Reading the interface of a minibinder for an aldose epimerase

Our target is an aldose epimerase from Rhodospirillales, possibly a single domain of it: MLTLTAGASSIVVAPEHGGGLLGWMHGRTPLLRRALPEAAALGNPHALALFPLLPYSNRVGQARFAWQGRDYRLARNFGDSPHTLHGIGWQRPWALARAAPGAVTLTLDHCPDASWPFAFQAELTYSLSAAGLGIAVRLTNRHDAAAPAGLGVHPYFPKAHDPSLRFNATGAWQTGDDALPDRFGPVPADWRHNMARPVSQSRLDNCFTGWDGVATIQAGPASLRIEASGTFRHLQVFTPHWADFFCVEPVSHTPDAVNRPELPAEQAMHVLAPGEALGGIVSLLPAG

We start from this helical minibinder of 64 residues: SILEILKKLPKSKINKLMFMIFFGGATEKAIEKWARENGIEDVEEFIEFLRDNSQEDLYEKLIK

This is the structural model for those sequences.
């Protein structure tokens, strides 16, 4: 693992644990959820503060999809769920490609296997400065045919100091009993966050579409702005009432998109020709 | 109590629970199902227990 420091801020990068972060501190204040000490003693993957989502985000329904006339089955990767979850990057070791003061680049080279049938290379760059934390994600199709791809970033935020959340989106997916998208429409009134809303009053696990690329978290006197650019057109919001964390996840496609050819283009998986790449940047910017 | 029930369970079941609640991919229905399958009849009390205990608290109480 590697530590990056910029003034009073530090992040801990864990290449071996999904290329993720174990924490982000400003002084003694955690800006992301801290990783559990000795989580390896649980026999489960370490709980992370943030990890990349690639080559897809959220669920692929029933661990299967059809692509260009062929049926694919994926190895299941999340407990007893019949669906796969969050791609493969979060469950694989990443190689350190470059390290510099304030920045680190990790890579993942994927050969086709039971978890994903298309070859790709991914790059993940963490940059830490006085302004905040930058996360750049890039995926290149290394397969010899066109392949579906998607990206996301999965930060975990602490609930300390009764945070509120603000963001703008044009639509939302409601989910069915199988946890897959069931009904699309305008954002329901009680799900709107165009005015800041306490996270404690929210019970979401839903994809918000047409996100404008900005979200704000206010926790006591502290503020954190999330900005996303490039492919990140949607926001997955997870506010579980049983947990001491919540998630606000920039993503490039809606859940189960590889199985949903009727989706509008902005919600669909990207289709990459051989050698073509998909990328985006997420910035987490403290104020004050 | 919820804690007494959890302490009697095999480590494999506790590890499964910890994975579900800490990675955020579990649905509320999946957590409720796990609870009922493992002898926890009052699901609302279970959810309150989870909410009232941090990840570090649960590790200390259930693993140590």
């Amino acid at each position: 693992m590697l530590t990056l420091t910029a003034g009073a801020s530090s992040i801990v990068v864990a290449p071996e644990h999904g290329g993720g972060l174990l924490g982000w501190m400003h002084g003694r204040t955690p800006l992301l959820r801290r990783a559990l000490p000795e989580a390896a003693a649980l026999g489960n993957p370490h709980a992370l503060a943030l990890f990349p989502l690639l080559p897809y985000s959220n669920r692929v329904g029933q661990a299967r999809f059809a692509w260009q006339g062929r049926d694919y089955r994926l190895a299941r990767n999340f407990g007893d769920s019949p669906h796969t979850l969050h791609g493969i990057g979060w469950q694989r070791p990443w190689a350190l490609a470059r390290a510099a003061p304030g920045a680190v680049t990790l890579t993942l080279d994927h050969c086709p296997d039971a978890s994903w049938p298309f070859a790709f290379q991914a790059e993940l760059t963490y940059s830490l400065s006085a302004a905040g934390l930058g996360i750049a994600v890039r995926l290149t199709n290394r397969h010899d045919a066109a392949a579906p791809a998607g990206l996301g970033v999965h930060p975990y935020f602490p609930k300390a100091h009764d945070p509120s959340l603000r963001f703008n989106a044009t639509g939302a997916w409601q989910t069915g009993d199988d946890a897959l998208p069931d009904r699309f429409g305008p954002v329901p009134a009680d799900w709107r966050h165009n005015m800041a809303r306490p996270v404690s009053q929210s019970r979401l696990d839903n994809c918000f579409t047409g996100w404008d690329g900005v979200a704000t978290i206010q926790a006591g006197p502290a503020s954190l702005r999330i900005e996303a650019s490039g492919t990140f057109r949607h926001l997955q919001v997870f506010t579980p009432h049983w947990a001491d964390f919540f998630c606000v996840e920039p993503v490039s496609h809606t859940p189960d998109a590889v199985n949903r050819p009727e989706l509008p283009a902005e919600q669909a998986m990207h289709v990459l020709a051989p050698g073509e790449a998909l990328g985006g940047i997420v910035s987490l910017l403290p104020a004050g | 109590s919820i804690l007494e029930i959890l302490k009697k369970l095999p480590k494999s079941k506790i590890n499964k629970l910890m994975f579900m609640i800490f990675f955020g991919g579990a649905t509320e229905k999946a957590i409720e199902k796990w609870a009922r399958e493992n002898g926890i009849e009052d699901v609302e009390e279970f959810i309150e227990f989870l909410r009232d205990n941090s990840q570090e608290d649960l590790y200390e109480k259930l693993i140590k």

The site is built mostly from target loops. It offers aromatic side chains, including F78, Y156 and W242, and charged ones, including R33, R59, D80, D177, R203 and D244. The binder meets it with helices 2 through 5 and the loop after helix 2. Nothing here is measured: the structures are computed, and the effect of each mutation is inferred from how a prediction model rates the interface. Each trial is made on the best sequence so far, the working design, and compared with it.

We begin with F19→K in helix 2, where the binder's phenylalanine rests against target N44, P45 and F78. Predicted affinity is about the same, and we keep F19. The lysine touches only N44, while binder F22 loses its contact with target L36 and binder Y59 its hydrogen bond to E38. The contacts do not explain why these losses cost so little.

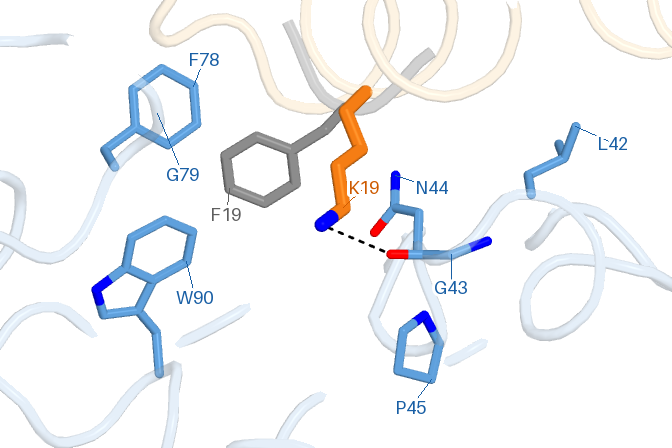
F19→K near target N44, P45 and F78, with the old side chain in gray, the new one in orange and target residues in blue. Each close-up shows one of several predicted models, with close polar atoms joined by dashes; the text goes by what most predictions agree on, which may be fewer bonds.

Trial 2 is E28→D, shortening a helix 3 glutamate that lies against target H241 and W242. Predicted affinity is lower. The aspartate makes a salt bridge with R203 and a hydrogen bond to W242, but gives up the packing. The extra methylene of glutamate may be worth more here than those polar contacts.

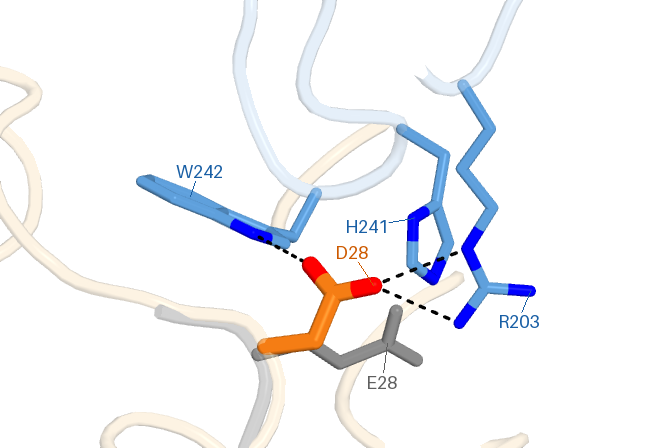
E28→D with target R203, H241 and W242.

Over in helix 5, binder Q55 leans on target R33 and L36, and we try Q55→N. This lowers predicted affinity. The asparagine settles against target D244 and hydrogen bonds to it, so the amide still finds a partner, but it is probably too short to reach R33 and L36.

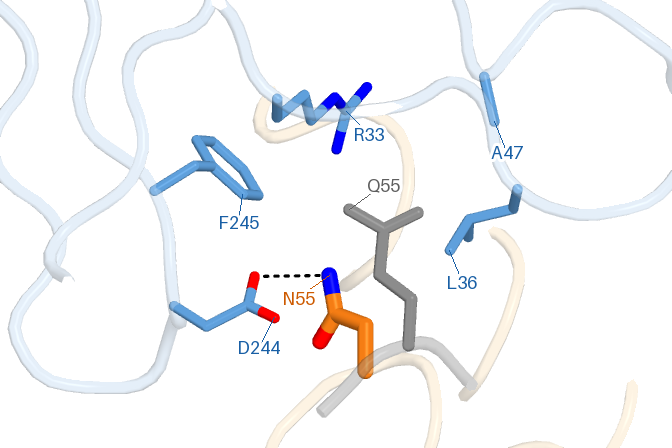
Q55→N with target R33, L36 and D244.

Trial 4 returns to the glutamate beside target H241 and W242 with E28→R. Predicted affinity is far lower, and the model cannot place the binder with confidence. A long, positive side chain near target R203 could bring both crowding and repulsion. Taken with the aspartate, this suggests that length and charge both matter here.

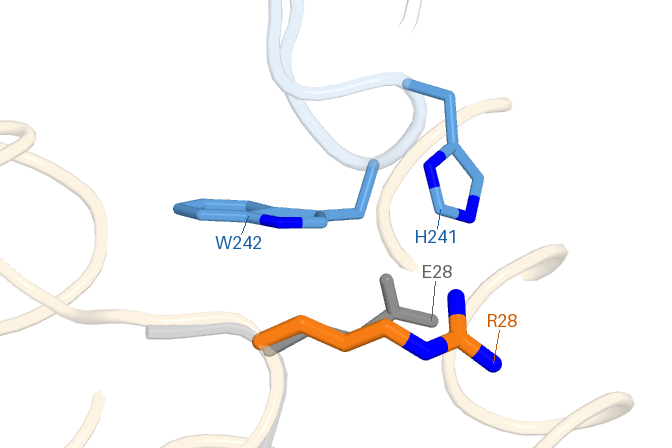
E28→R with target H241 and W242.

Next is I21→Q, at a helix 2 isoleucine that packs against target W242. The result is lower predicted affinity. Glutamine only grazes the stretch from W242 to F245, and binder F23 loses its backbone hydrogen bond to target Y156. A branched hydrocarbon is likely a better partner for the indole ring than a flexible amide.

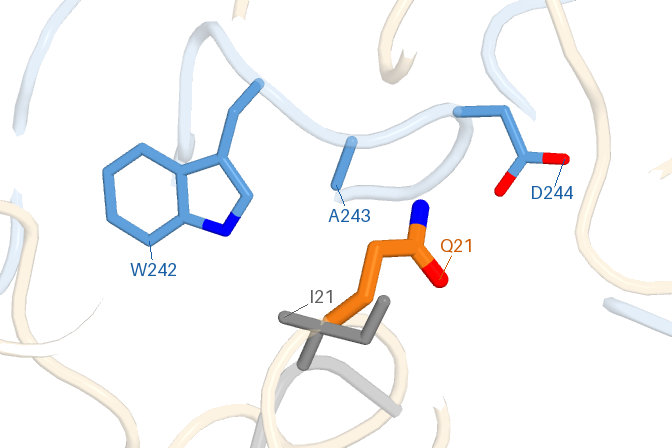
I21→Q with target W242, A243 and D244.

Trial 6, N15→D, changes a helix 2 residue that has no lasting contact with the target. Predicted affinity is essentially unchanged, so N15 stays. The aspartate finds no steady partner either, and although binder E28 slips off target W242, this position seems to contribute little.

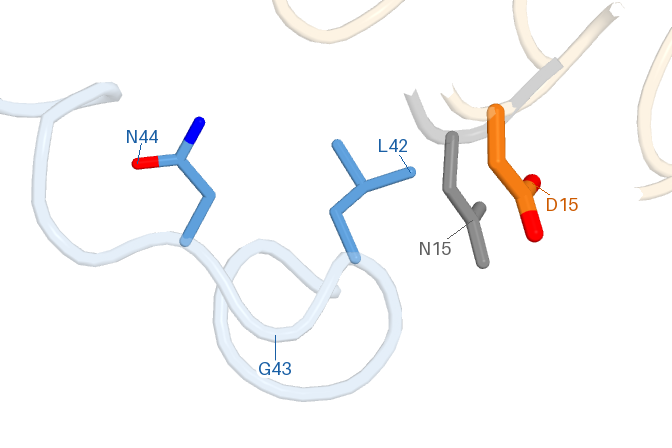
N15→D near target L42, G43 and N44.

With K29→D we reverse the charge of a helix 3 lysine that forms a salt bridge with target D177. Predicted affinity comes out lower. The aspartate makes no stable contact, and the simplest reading is that we have exchanged an attraction for a pair of like charges.

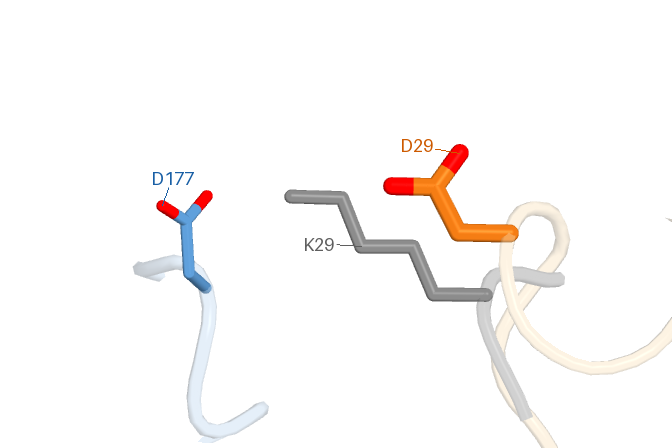
K29→D with target D177.

In helix 4, binder I47 sits against target H241 and W242, and trial 8 makes I47→T. Predicted affinity drops. Threonine keeps the branched shape, but it is smaller and more polar, and it only brushes the two rings. The position appears to need enough hydrocarbon to reach them.

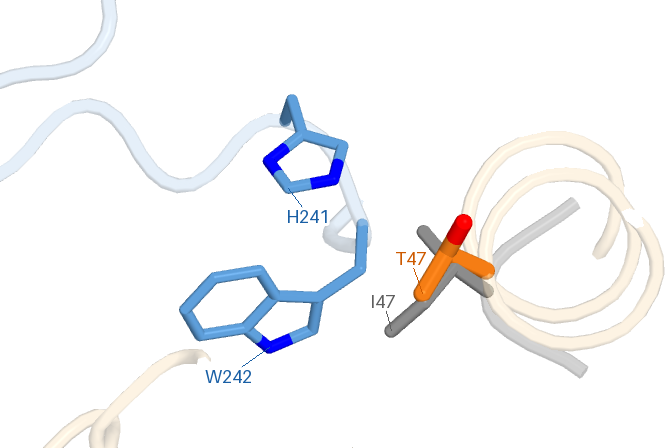
I47→T with target H241 and W242.

Now we move to the loop after helix 2 for G24→F. The binder's glycine makes only slight contact with target F238 and F245. Predicted affinity is lower, and no reliable bound arrangement emerges. There may be no room for a ring, or the loop may need backbone angles that glycine adopts most easily.

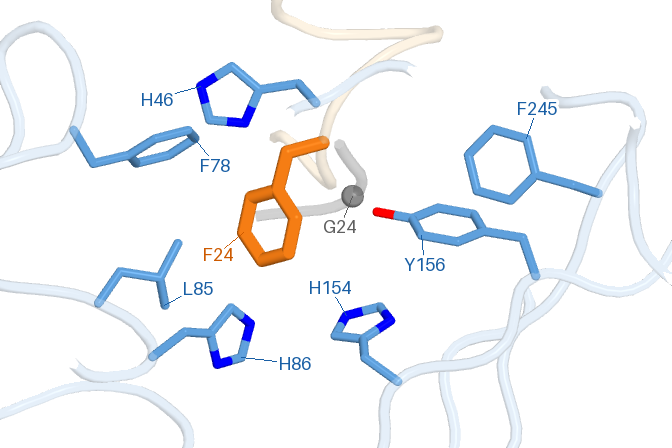
G24→F with target H86, H154, Y156 and F245.

In the same loop, binder A26 lightly touches target F78, F238 and W242, and trial 10 is A26→E. Again predicted affinity is lower, with the binder's placement uncertain. We have no dependable contacts to read, but a larger, charged side chain is plausibly a poor fit among these aromatic rings.

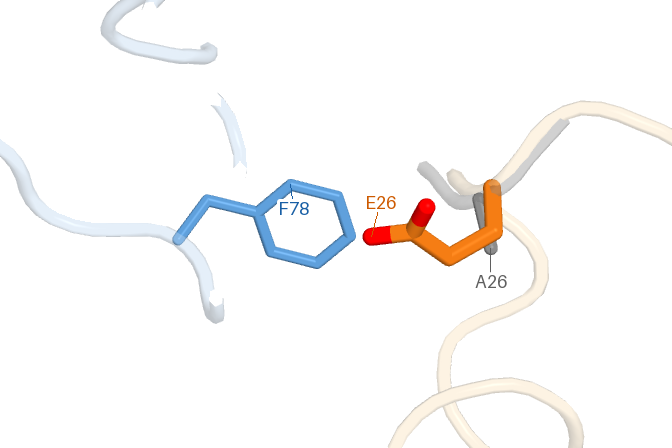
A26→E with target F78.

Trial 11 is F23→S, at the end of helix 2. The phenylalanine packs against target P45, H46, F51, F78 and W90, and its backbone hydrogen bonds to Y156. Predicted affinity is higher, and this becomes the working design. Serine keeps the backbone bond and still touches H46 and F78. Elsewhere, the salt bridge from binder K16 to target D80 disappears, as does the packing of binder F22 on L36 and of binder R51 on H241. These losses do not explain a gain. Perhaps the ring was too bulky for the neighboring loop to seat comfortably.

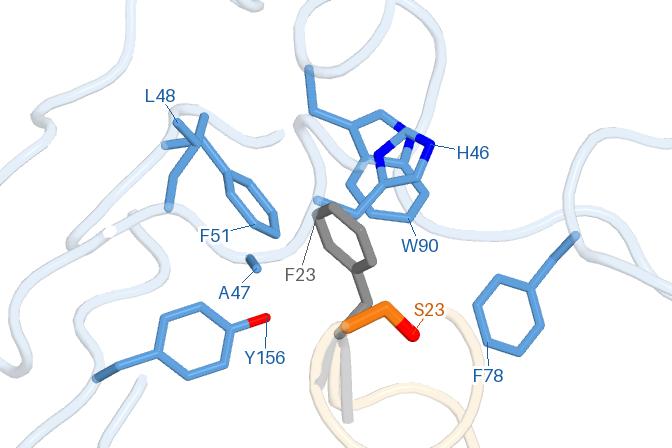
F23→S with target H46, F51, F78, W90 and Y156.

With S23 in place, we try R51→G in helix 4. The binder's arginine lies on target W242 and hydrogen bonds to the backbone of H241. Predicted affinity is far higher, so the working design now carries both S23 and G51. Glycine scarcely touches H241, W242 and A243, but other contacts shift. Binder K16 regains its salt bridge with target D80, binder E44 forms one with R203, and binder Q55 hydrogen bonds to R33. Meanwhile binder E28 lets go of H241, and binder Y59 of L36. Glycine usually destabilizes a helix, so the likely benefit is space: without this side chain, the binder may settle better around the W242 loop.

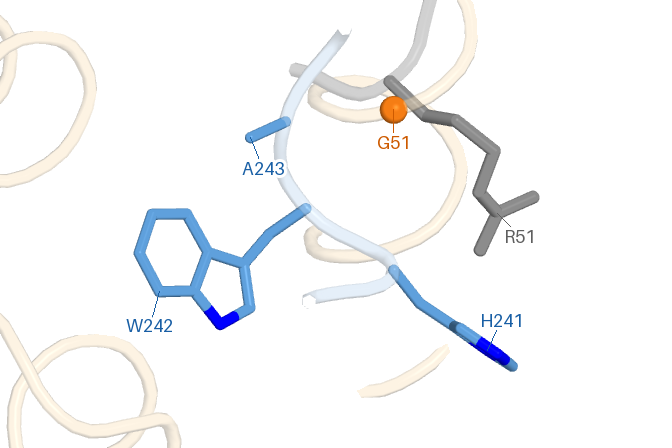
R51→G with target H241, W242 and A243.

Trial 13 is I31→Q, at the helix 3 isoleucine that rests on target W242. Predicted affinity falls a long way, and the model no longer settles on a binding position. As at position 21, an amide seems a poor substitute for hydrocarbon beside this tryptophan. The mutation might also disturb the packing of the binder's own helices.

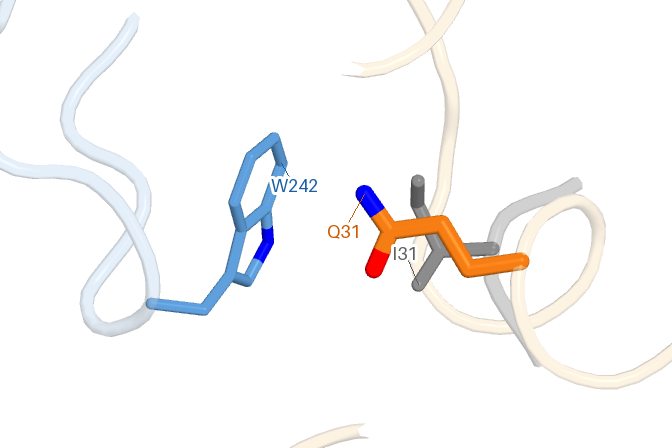
I31→Q with target W242.

For A26→Y we go back to the loop alanine that skims target F78, F238 and W242. Predicted affinity is lower. The tyrosine does pack on F78, but binder F19 loses its own contact with that ring, and binder Q55 loses its hydrogen bond to R33. Since glutamate also fared worse than alanine, size is the likely common problem.

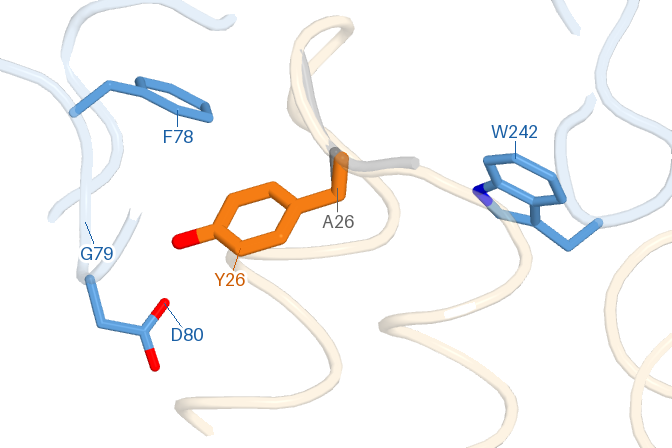
A26→Y with target F78, D80 and W242.

Trial 15, G51→S, adds a small side chain where the binder's glycine only just meets target H241, W242 and A243. That gives lower predicted affinity. Serine packs on W242, and the earlier shifts partly reverse: binder E28 returns to target H241 and binder Y59 to L36, while the salt bridge from E44 and the hydrogen bond from Q55 to R33 are lost. Even serine seems to take up space that is better left empty.

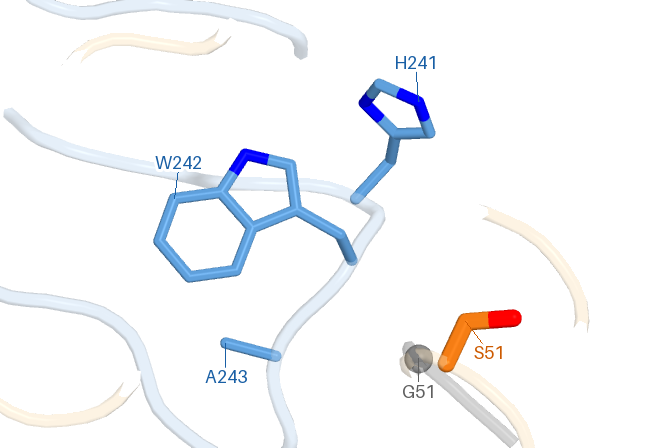
G51→S with target H241, W242 and A243.

Then comes G24→N, at the loop glycine that now grazes target Y156, F238 and F245. Predicted affinity goes down. The asparagine looks well connected, hydrogen bonding to target H86, H154 and E249 and packing on H154 and F238, but binder E44 loses its salt bridge with R203. Both an aromatic and a polar replacement have fared worse, which suggests that this spot depends on glycine's small size or backbone freedom.

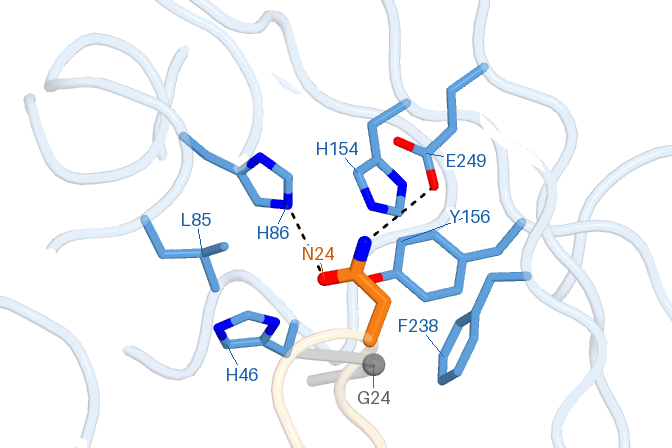
G24→N with target H86, H154, F238 and E249.

Trial 17 is F19→L, where the binder's phenylalanine now packs against target H46 and F78. Predicted affinity is lower. Leucine makes only glancing contact with N44 and H46. Binder Y59 picks up target L36, but the salt bridge between E44 and R203 is lost. The ring may help in this arrangement, though lysine was tolerated in the starting design, so we cannot claim a general need for an aromatic residue.

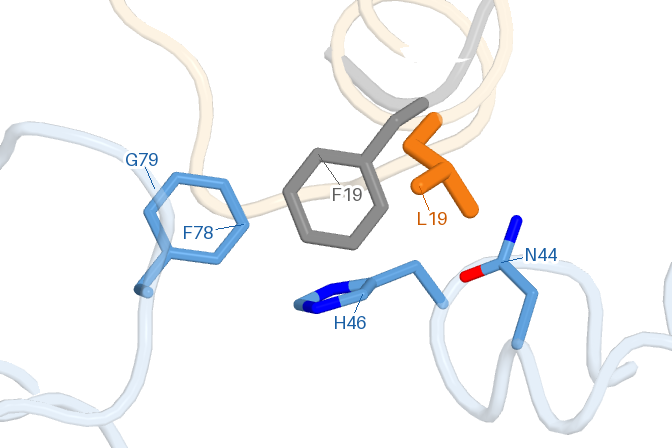
F19→L with target N44, H46 and F78.

The best design overall is therefore F23→S + R51→G, with far higher predicted affinity than the start and a confidently modelled interface: SILEILKKLPKSKINKLMFMIFSGGATEKAIEKWARENGIEDVEEFIEFLGDNSQEDLYEKLIK

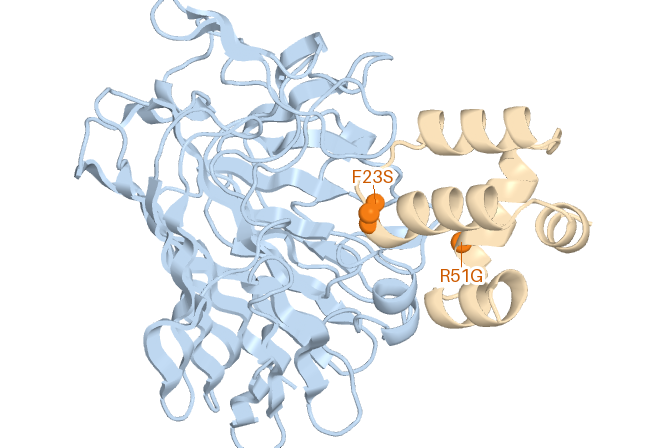
The final complex, with the target in pale blue, the binder in pale orange and the mutated positions as orange spheres.

So what does this target want from a binder? The predictions favor a hydrophobic cradle for target W242, made of binder I21, I31, I47 and the untested L50. Polar replacements lower predicted affinity at each of the isoleucines, most severely at 31. Beside that cradle they favor glutamate at 28, which in the final model both packs on W242 and pairs with R203, and glycine at 51.

They also favor small residues in and just before the binder's loop: serine at 23, glycine at 24 and alanine at 26. Here the backbone does much of the work, with F22, S23 and G25 hydrogen bonding to target R33, Y156 and R59. Around the edges, the preferences are for glutamine at 55, long enough to reach R33, and phenylalanine over leucine at 19, against H46 and F78. Lysine beats aspartate at 29, although its salt bridge is absent from the final model. The salt bridges from binder K16 to target D80 and from binder E44 to R203 accompany the best design, but neither is tested directly.

What the predictions discourage is bulk at 23, 24, 26 and 51, arginine at 28, and polar side chains in place of the isoleucines around W242. On this target, a side chain that makes more contacts can still lower predicted affinity, and leaving room can raise it.